Fitting a helical minibinder to an Olsenella HPr domain

A methionine on one of the target's helices lay in the middle of the binding site, its flexible, nonpolar side chain surrounded by residues from both helices of a 77-residue minibinder. The target was an HPr domain-containing protein from Olsenella. All structures and effects on binding described here came from prediction, not from laboratory measurement.

Target sequence: MHARRSSLSRRRGDARGLGFVRMGTHSLDPREDPMLEIPRDITDPLGLHVQLAVLLASEAQRWRSRVTLEHAGRVVDASQAMDLMMLGIRSGEHVVVRVEGPDEATASAALGRIVATF

Starting binder sequence: MQRRRSRRERRAERRRRLIERLRRAYEAFREWFDRFFRRPSRLPGRARRRLVRIFRRIERNIRREFERKMREIENAQ

That methionine was the target's M82. Binder residues L22 and Y26 in helix 1 met it, as did I62, E65 and F66 in helix 2. Each variant was built on the best design so far, called the template, and compared with it.

In the variant with W to Q at position 32, the binder's predicted hold on the target was far weaker. W32, in helix 1, had rested against the target's V50, Q51 and V54, whereas the variant had no reliable bound structure. A smaller, polar glutamine probably could not cover the valines as the broad indole ring had.

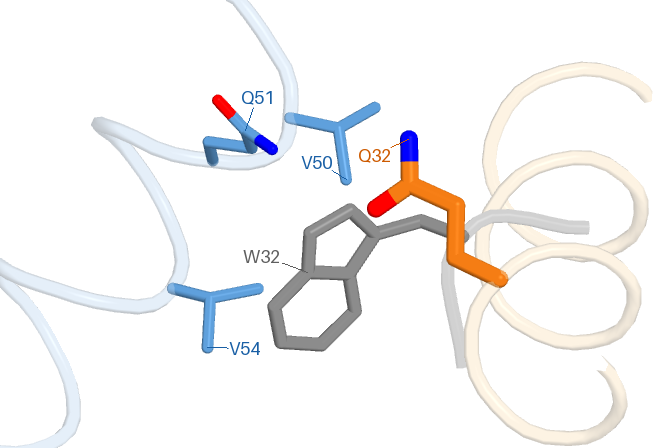
W to Q at binder position 32, overlaid on the template's pose near target V50, Q51 and V54, with the old side chain gray, the new one orange and target residues blue. Only one of the repeated predictions is pictured each time, with dashes for its possible hydrogen bonds; the description keeps to bonds found in a majority of the models.

The variant pairing F to L at position 36 with N to D at position 61 was predicted to be far looser than the template. F36, in helix 1, had made no consistent target contact, and N61, in helix 2, had only grazed the target's Q61. Such sparse contacts did not explain why the binder could no longer be placed with confidence.

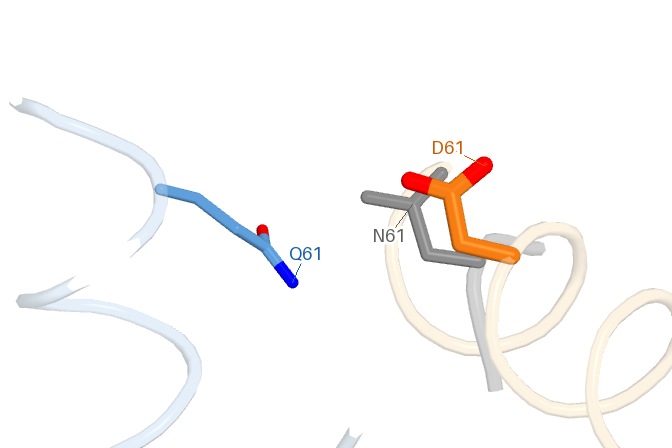
N to D at binder position 61, overlaid on the template's pose near target Q61.

With L to D at position 22 and K to R at position 69, the result was a much looser binder in the model, with no settled placement. L22 had lain against the target's M82 and M86, while K69, in helix 2, had formed a salt bridge with its D83. Arginine preserves that positive charge, so an aspartate beside the methionines was the likelier culprit, although neither mutation was tried alone.

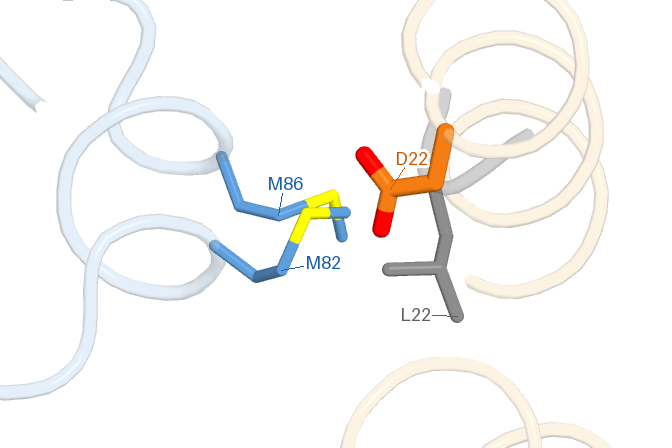
L to D at binder position 22, overlaid on the template's pose near target M82 and M86.

For F to V at position 29 together with E to K at position 65, binding was expected to fall steeply, and no dependable complex emerged. F29, in helix 1, had covered the target's V54 and M85. E65 had leaned on the target's Q80 and M82 and hydrogen-bonded to the backbone of A81 and M82. Lysine cannot accept such bonds and valine has less reach than a phenyl ring, so either mutation could have been responsible.

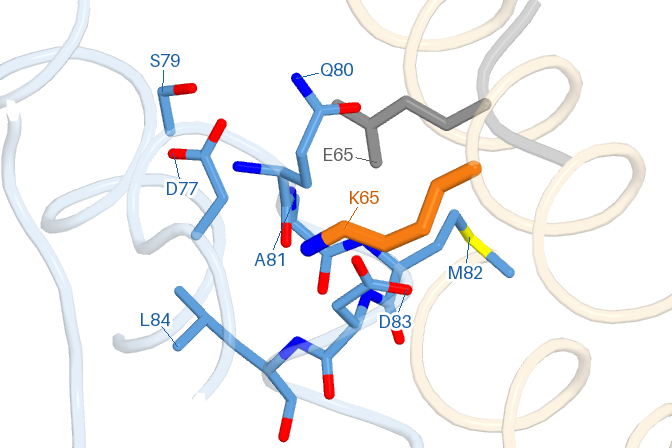
E to K at binder position 65, overlaid on the template's pose near target Q80, A81, M82 and D83.

When I to Y at position 62 was engineered into the binder, the target was predicted to find it a far looser partner. I62 had fitted against the target's A81 and M82. The variant's placement was uncertain, but a tyrosine ring may simply have been too bulky for that space.

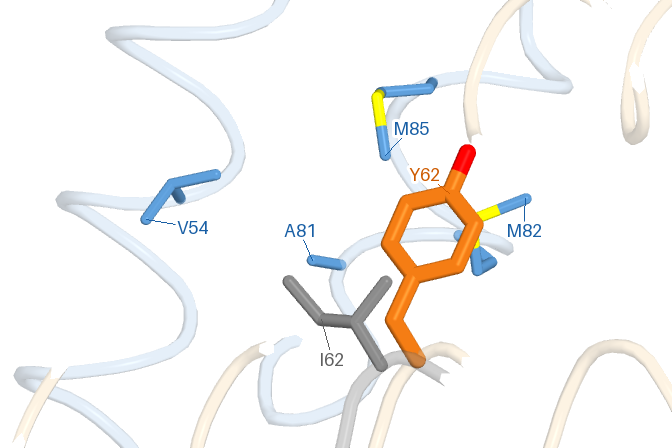
I to Y at binder position 62, overlaid on the template's pose near target V54, A81, M82 and M85.

The interaction made by the variant with R to Y at position 21 lost much of the template's computed strength. R21, in helix 1, had lain along the target's M86 and hydrogen-bonded to its backbone. No trustworthy arrangement remained, perhaps because a rigid ring could not reproduce the reach of arginine's flexible, bond-donating side chain.

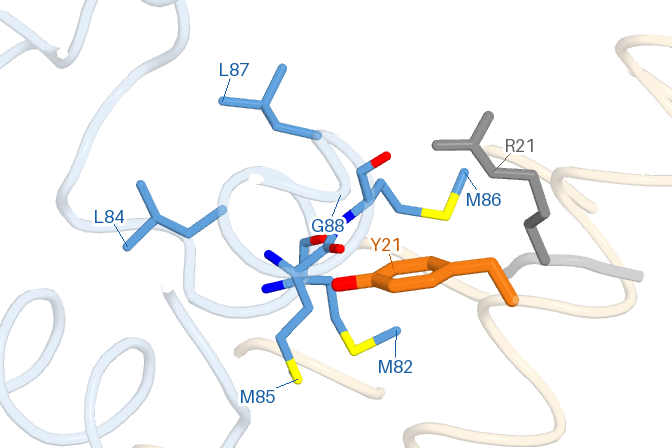
R to Y at binder position 21, overlaid on the template's pose near target M85, M86 and L87.

In the variant with L to A at position 18 and E to V at position 65, the modelled hold was far weaker, and the binding geometry was unresolved. L18, in helix 1, had merely brushed the target's M86. Valine, like lysine, could not accept E65's hydrogen bonds from the target backbone, a plausible cost that could not be separated from the change at position 18.

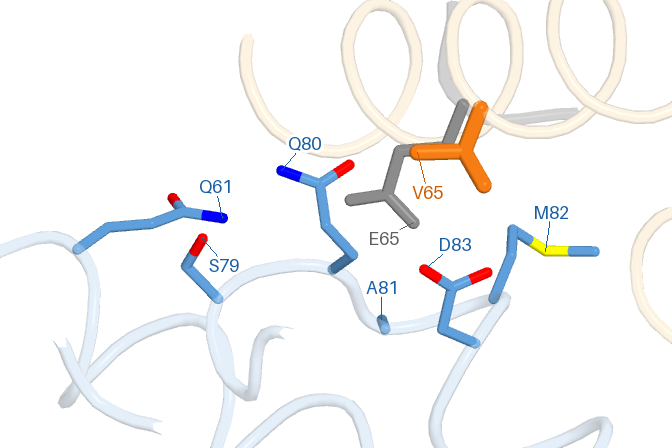
E to V at binder position 65, overlaid on the template's pose near target Q80, A81 and M82.

The variant with N to Q at position 61 was probably indistinguishable from the template in predicted binding. The longer amide kept a faint contact with the target's Q61 and added another with S79, in a loop. These apparently counted for little, and the mutation was not kept.

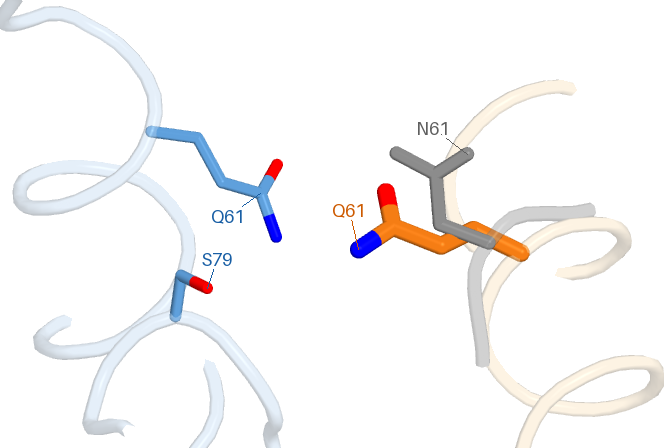
N to Q at binder position 61, beside target Q61 and S79.

Next came W to L at position 32, which gave a far looser predicted binder with no convincing bound structure. Leucine is nonpolar, yet it did not stand in for tryptophan on the target's V50, Q51 and V54. Together with the glutamine result, this suggested that the patch needed a large, flat side chain.

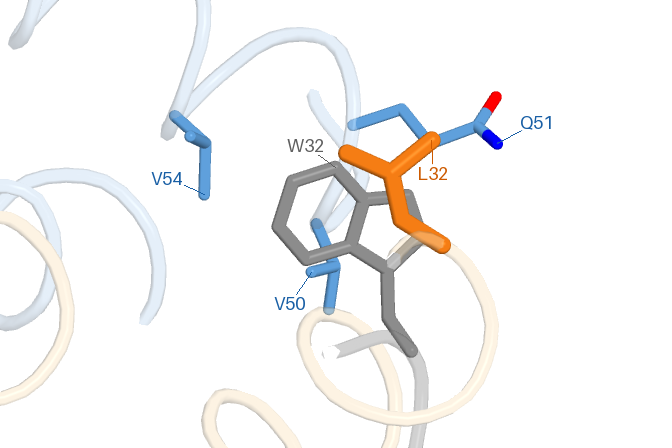
L in place of W at binder position 32, overlaid on the template's pose near target V50, Q51 and V54.

For L to I at position 18, the model expected binding to drop sharply and could not position the binder reliably. The marginal contact between L18 and the target's M86 did not account for this. Isoleucine branches closer to the backbone and might have disturbed the binder's own helix.

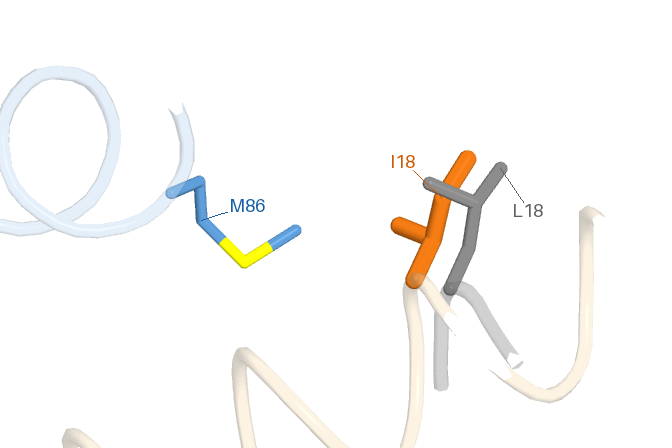
L to I at binder position 18, overlaid on the template's pose near target M86.

With N to L at position 61, the binder became a much looser partner in the prediction, and its placement was again doubtful. The light touch of N61 on the target's Q61 offered little explanation. Only glutamine had been tolerated here, hinting at a preference for a neutral, polar amide.

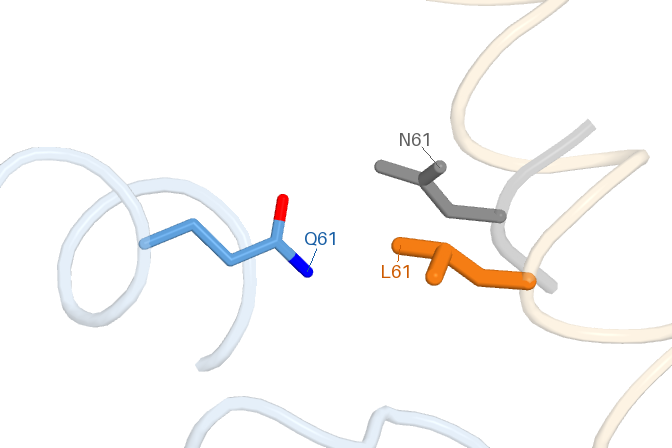
N to L at binder position 61, overlaid on the template's pose near target Q61.

The variant combining R to M at position 21 with K to E at position 69 lost a great deal of predicted strength, leaving no credible complex. Methionine could not donate R21's hydrogen bond to the backbone of the target's M86, and glutamate would be expected to repel the target's D83, which K69 had attracted. Either change, or both, may have mattered.

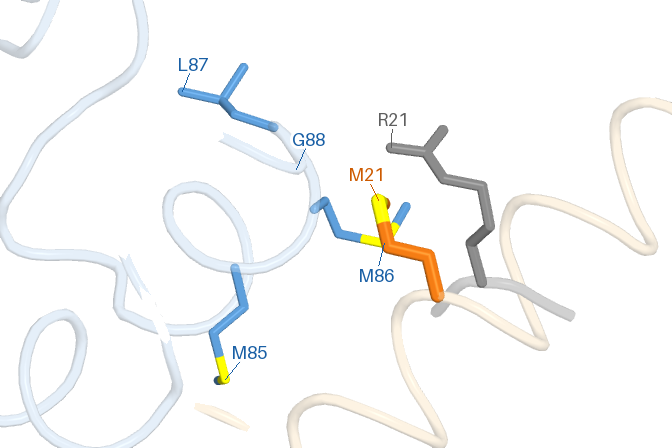
R to M at binder position 21, overlaid on the template's pose near target M85, M86 and L87.

In the variant with L to Y at position 22, the computed hold was weaker. Tyrosine still lay against the target's M82 and M86, as leucine had. The contacts thus gave no clear reason, though the larger ring may have fitted less comfortably.

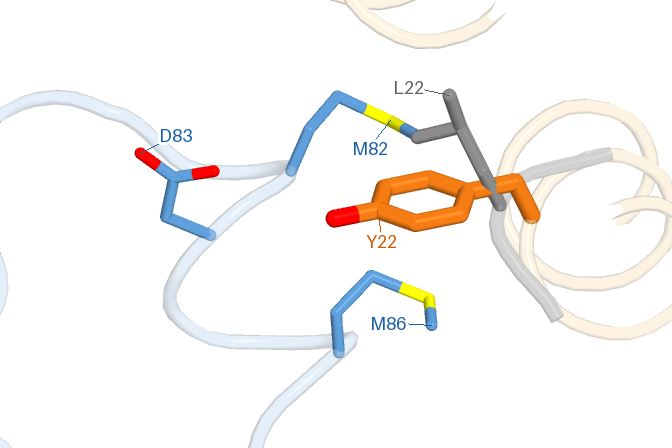
L to Y at binder position 22, beside target M82, D83 and M86.

The variant with I to V at position 62 was predicted to be far tighter, and it became the template. Valine, shorter by one carbon, kept the contact with the target's M82 but gave up the one with A81. Given the tyrosine result, the space was probably cramped, and a smaller side chain may have let helix 2 seat better.

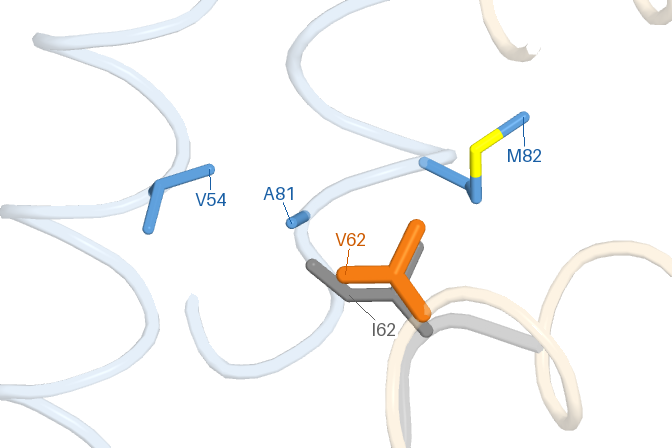
I to V at binder position 62, beside target V54, A81 and M82.

On this V62 template, L to M at position 22 produced a looser predicted binder and was dropped. Methionine touched the target's M86 but no longer M82. The binder's R21 also ceased to lie near the like-charged R74 on a target strand, yet any relief from repulsion was evidently insufficient.

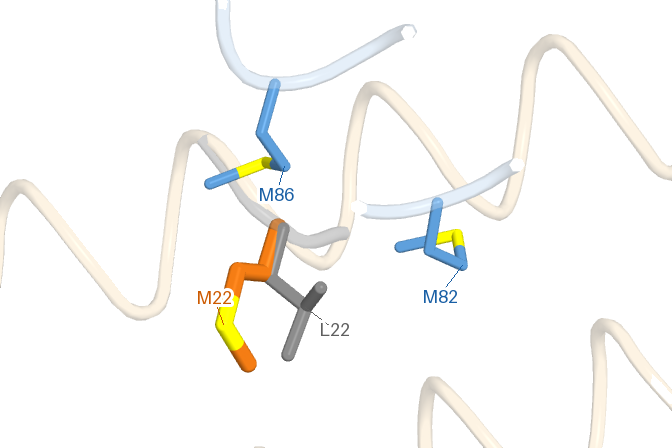
L to M at binder position 22, beside target M82 and M86.

For L to A at position 22 with F to Y at position 66, binding was expected to rise, and both mutations were retained. A22 touched the target's M86 but not M82, Y66 stayed against M82 as phenylalanine had, and the binder's K69 gained a contact with M86. Since M22 had also lost M82, that loss alone could not explain the outcomes. Alanine may have made room, or tyrosine may have suited its surroundings better; the pairing left this undecided.

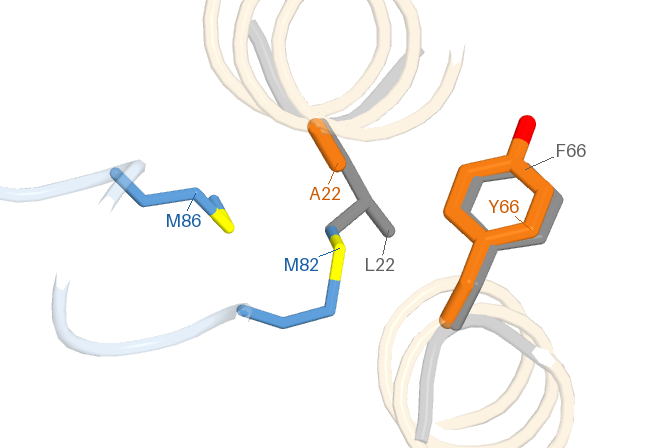
L to A at binder position 22 and F to Y at position 66, beside target M82 and M86.

This design, carrying A22, V62 and Y66, was the best overall. Its interface was modelled with confidence, and its predicted binding was far stronger than at the start.

Final binder sequence: MQRRRSRRERRAERRRRLIERARRAYEAFREWFDRFFRRPSRLPGRARRRLVRIFRRIERNVRREYERKMREIENAQ

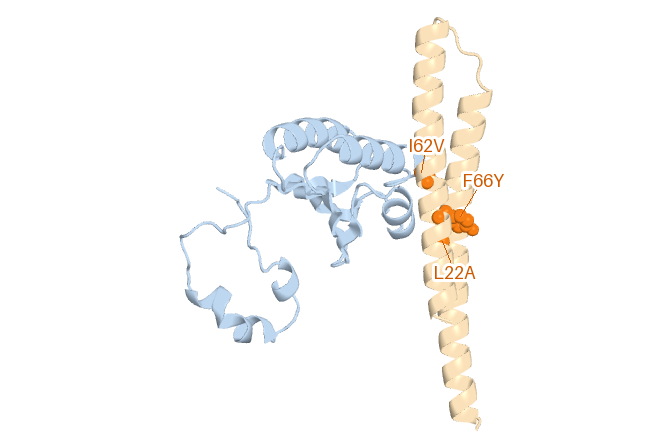
The final complex, with the target pale blue, the binder pale orange and side chains that differ from the start as orange spheres.

For this target, the predictions favored close nonpolar cover without crowding. Around the target's M82, that meant a compact valine at binder position 62, flanked by aromatic rings at 26 and 66. Alanine served at 22, beside the target's M86, at least in company with Y66. The target's V50 and V54 were covered by the binder's F29 and W32, with I58 also on V54, and the tryptophan tolerated neither replacement.

The favored designs also kept the binder's polar anchors: R21 bonding to the backbone of M86, E65 to the backbone of A81 and M82, R68 to Q80, and K69 pairing with D83. Of these, only R21 was mutated alone. The predictions argued against tyrosine at 21, 22 or 62, methionine at 22 and smaller side chains at 32, and, less directly, against acids at 22 or 69. They also favored keeping L18 and an amide at binder position 61, however faint their contacts with the target.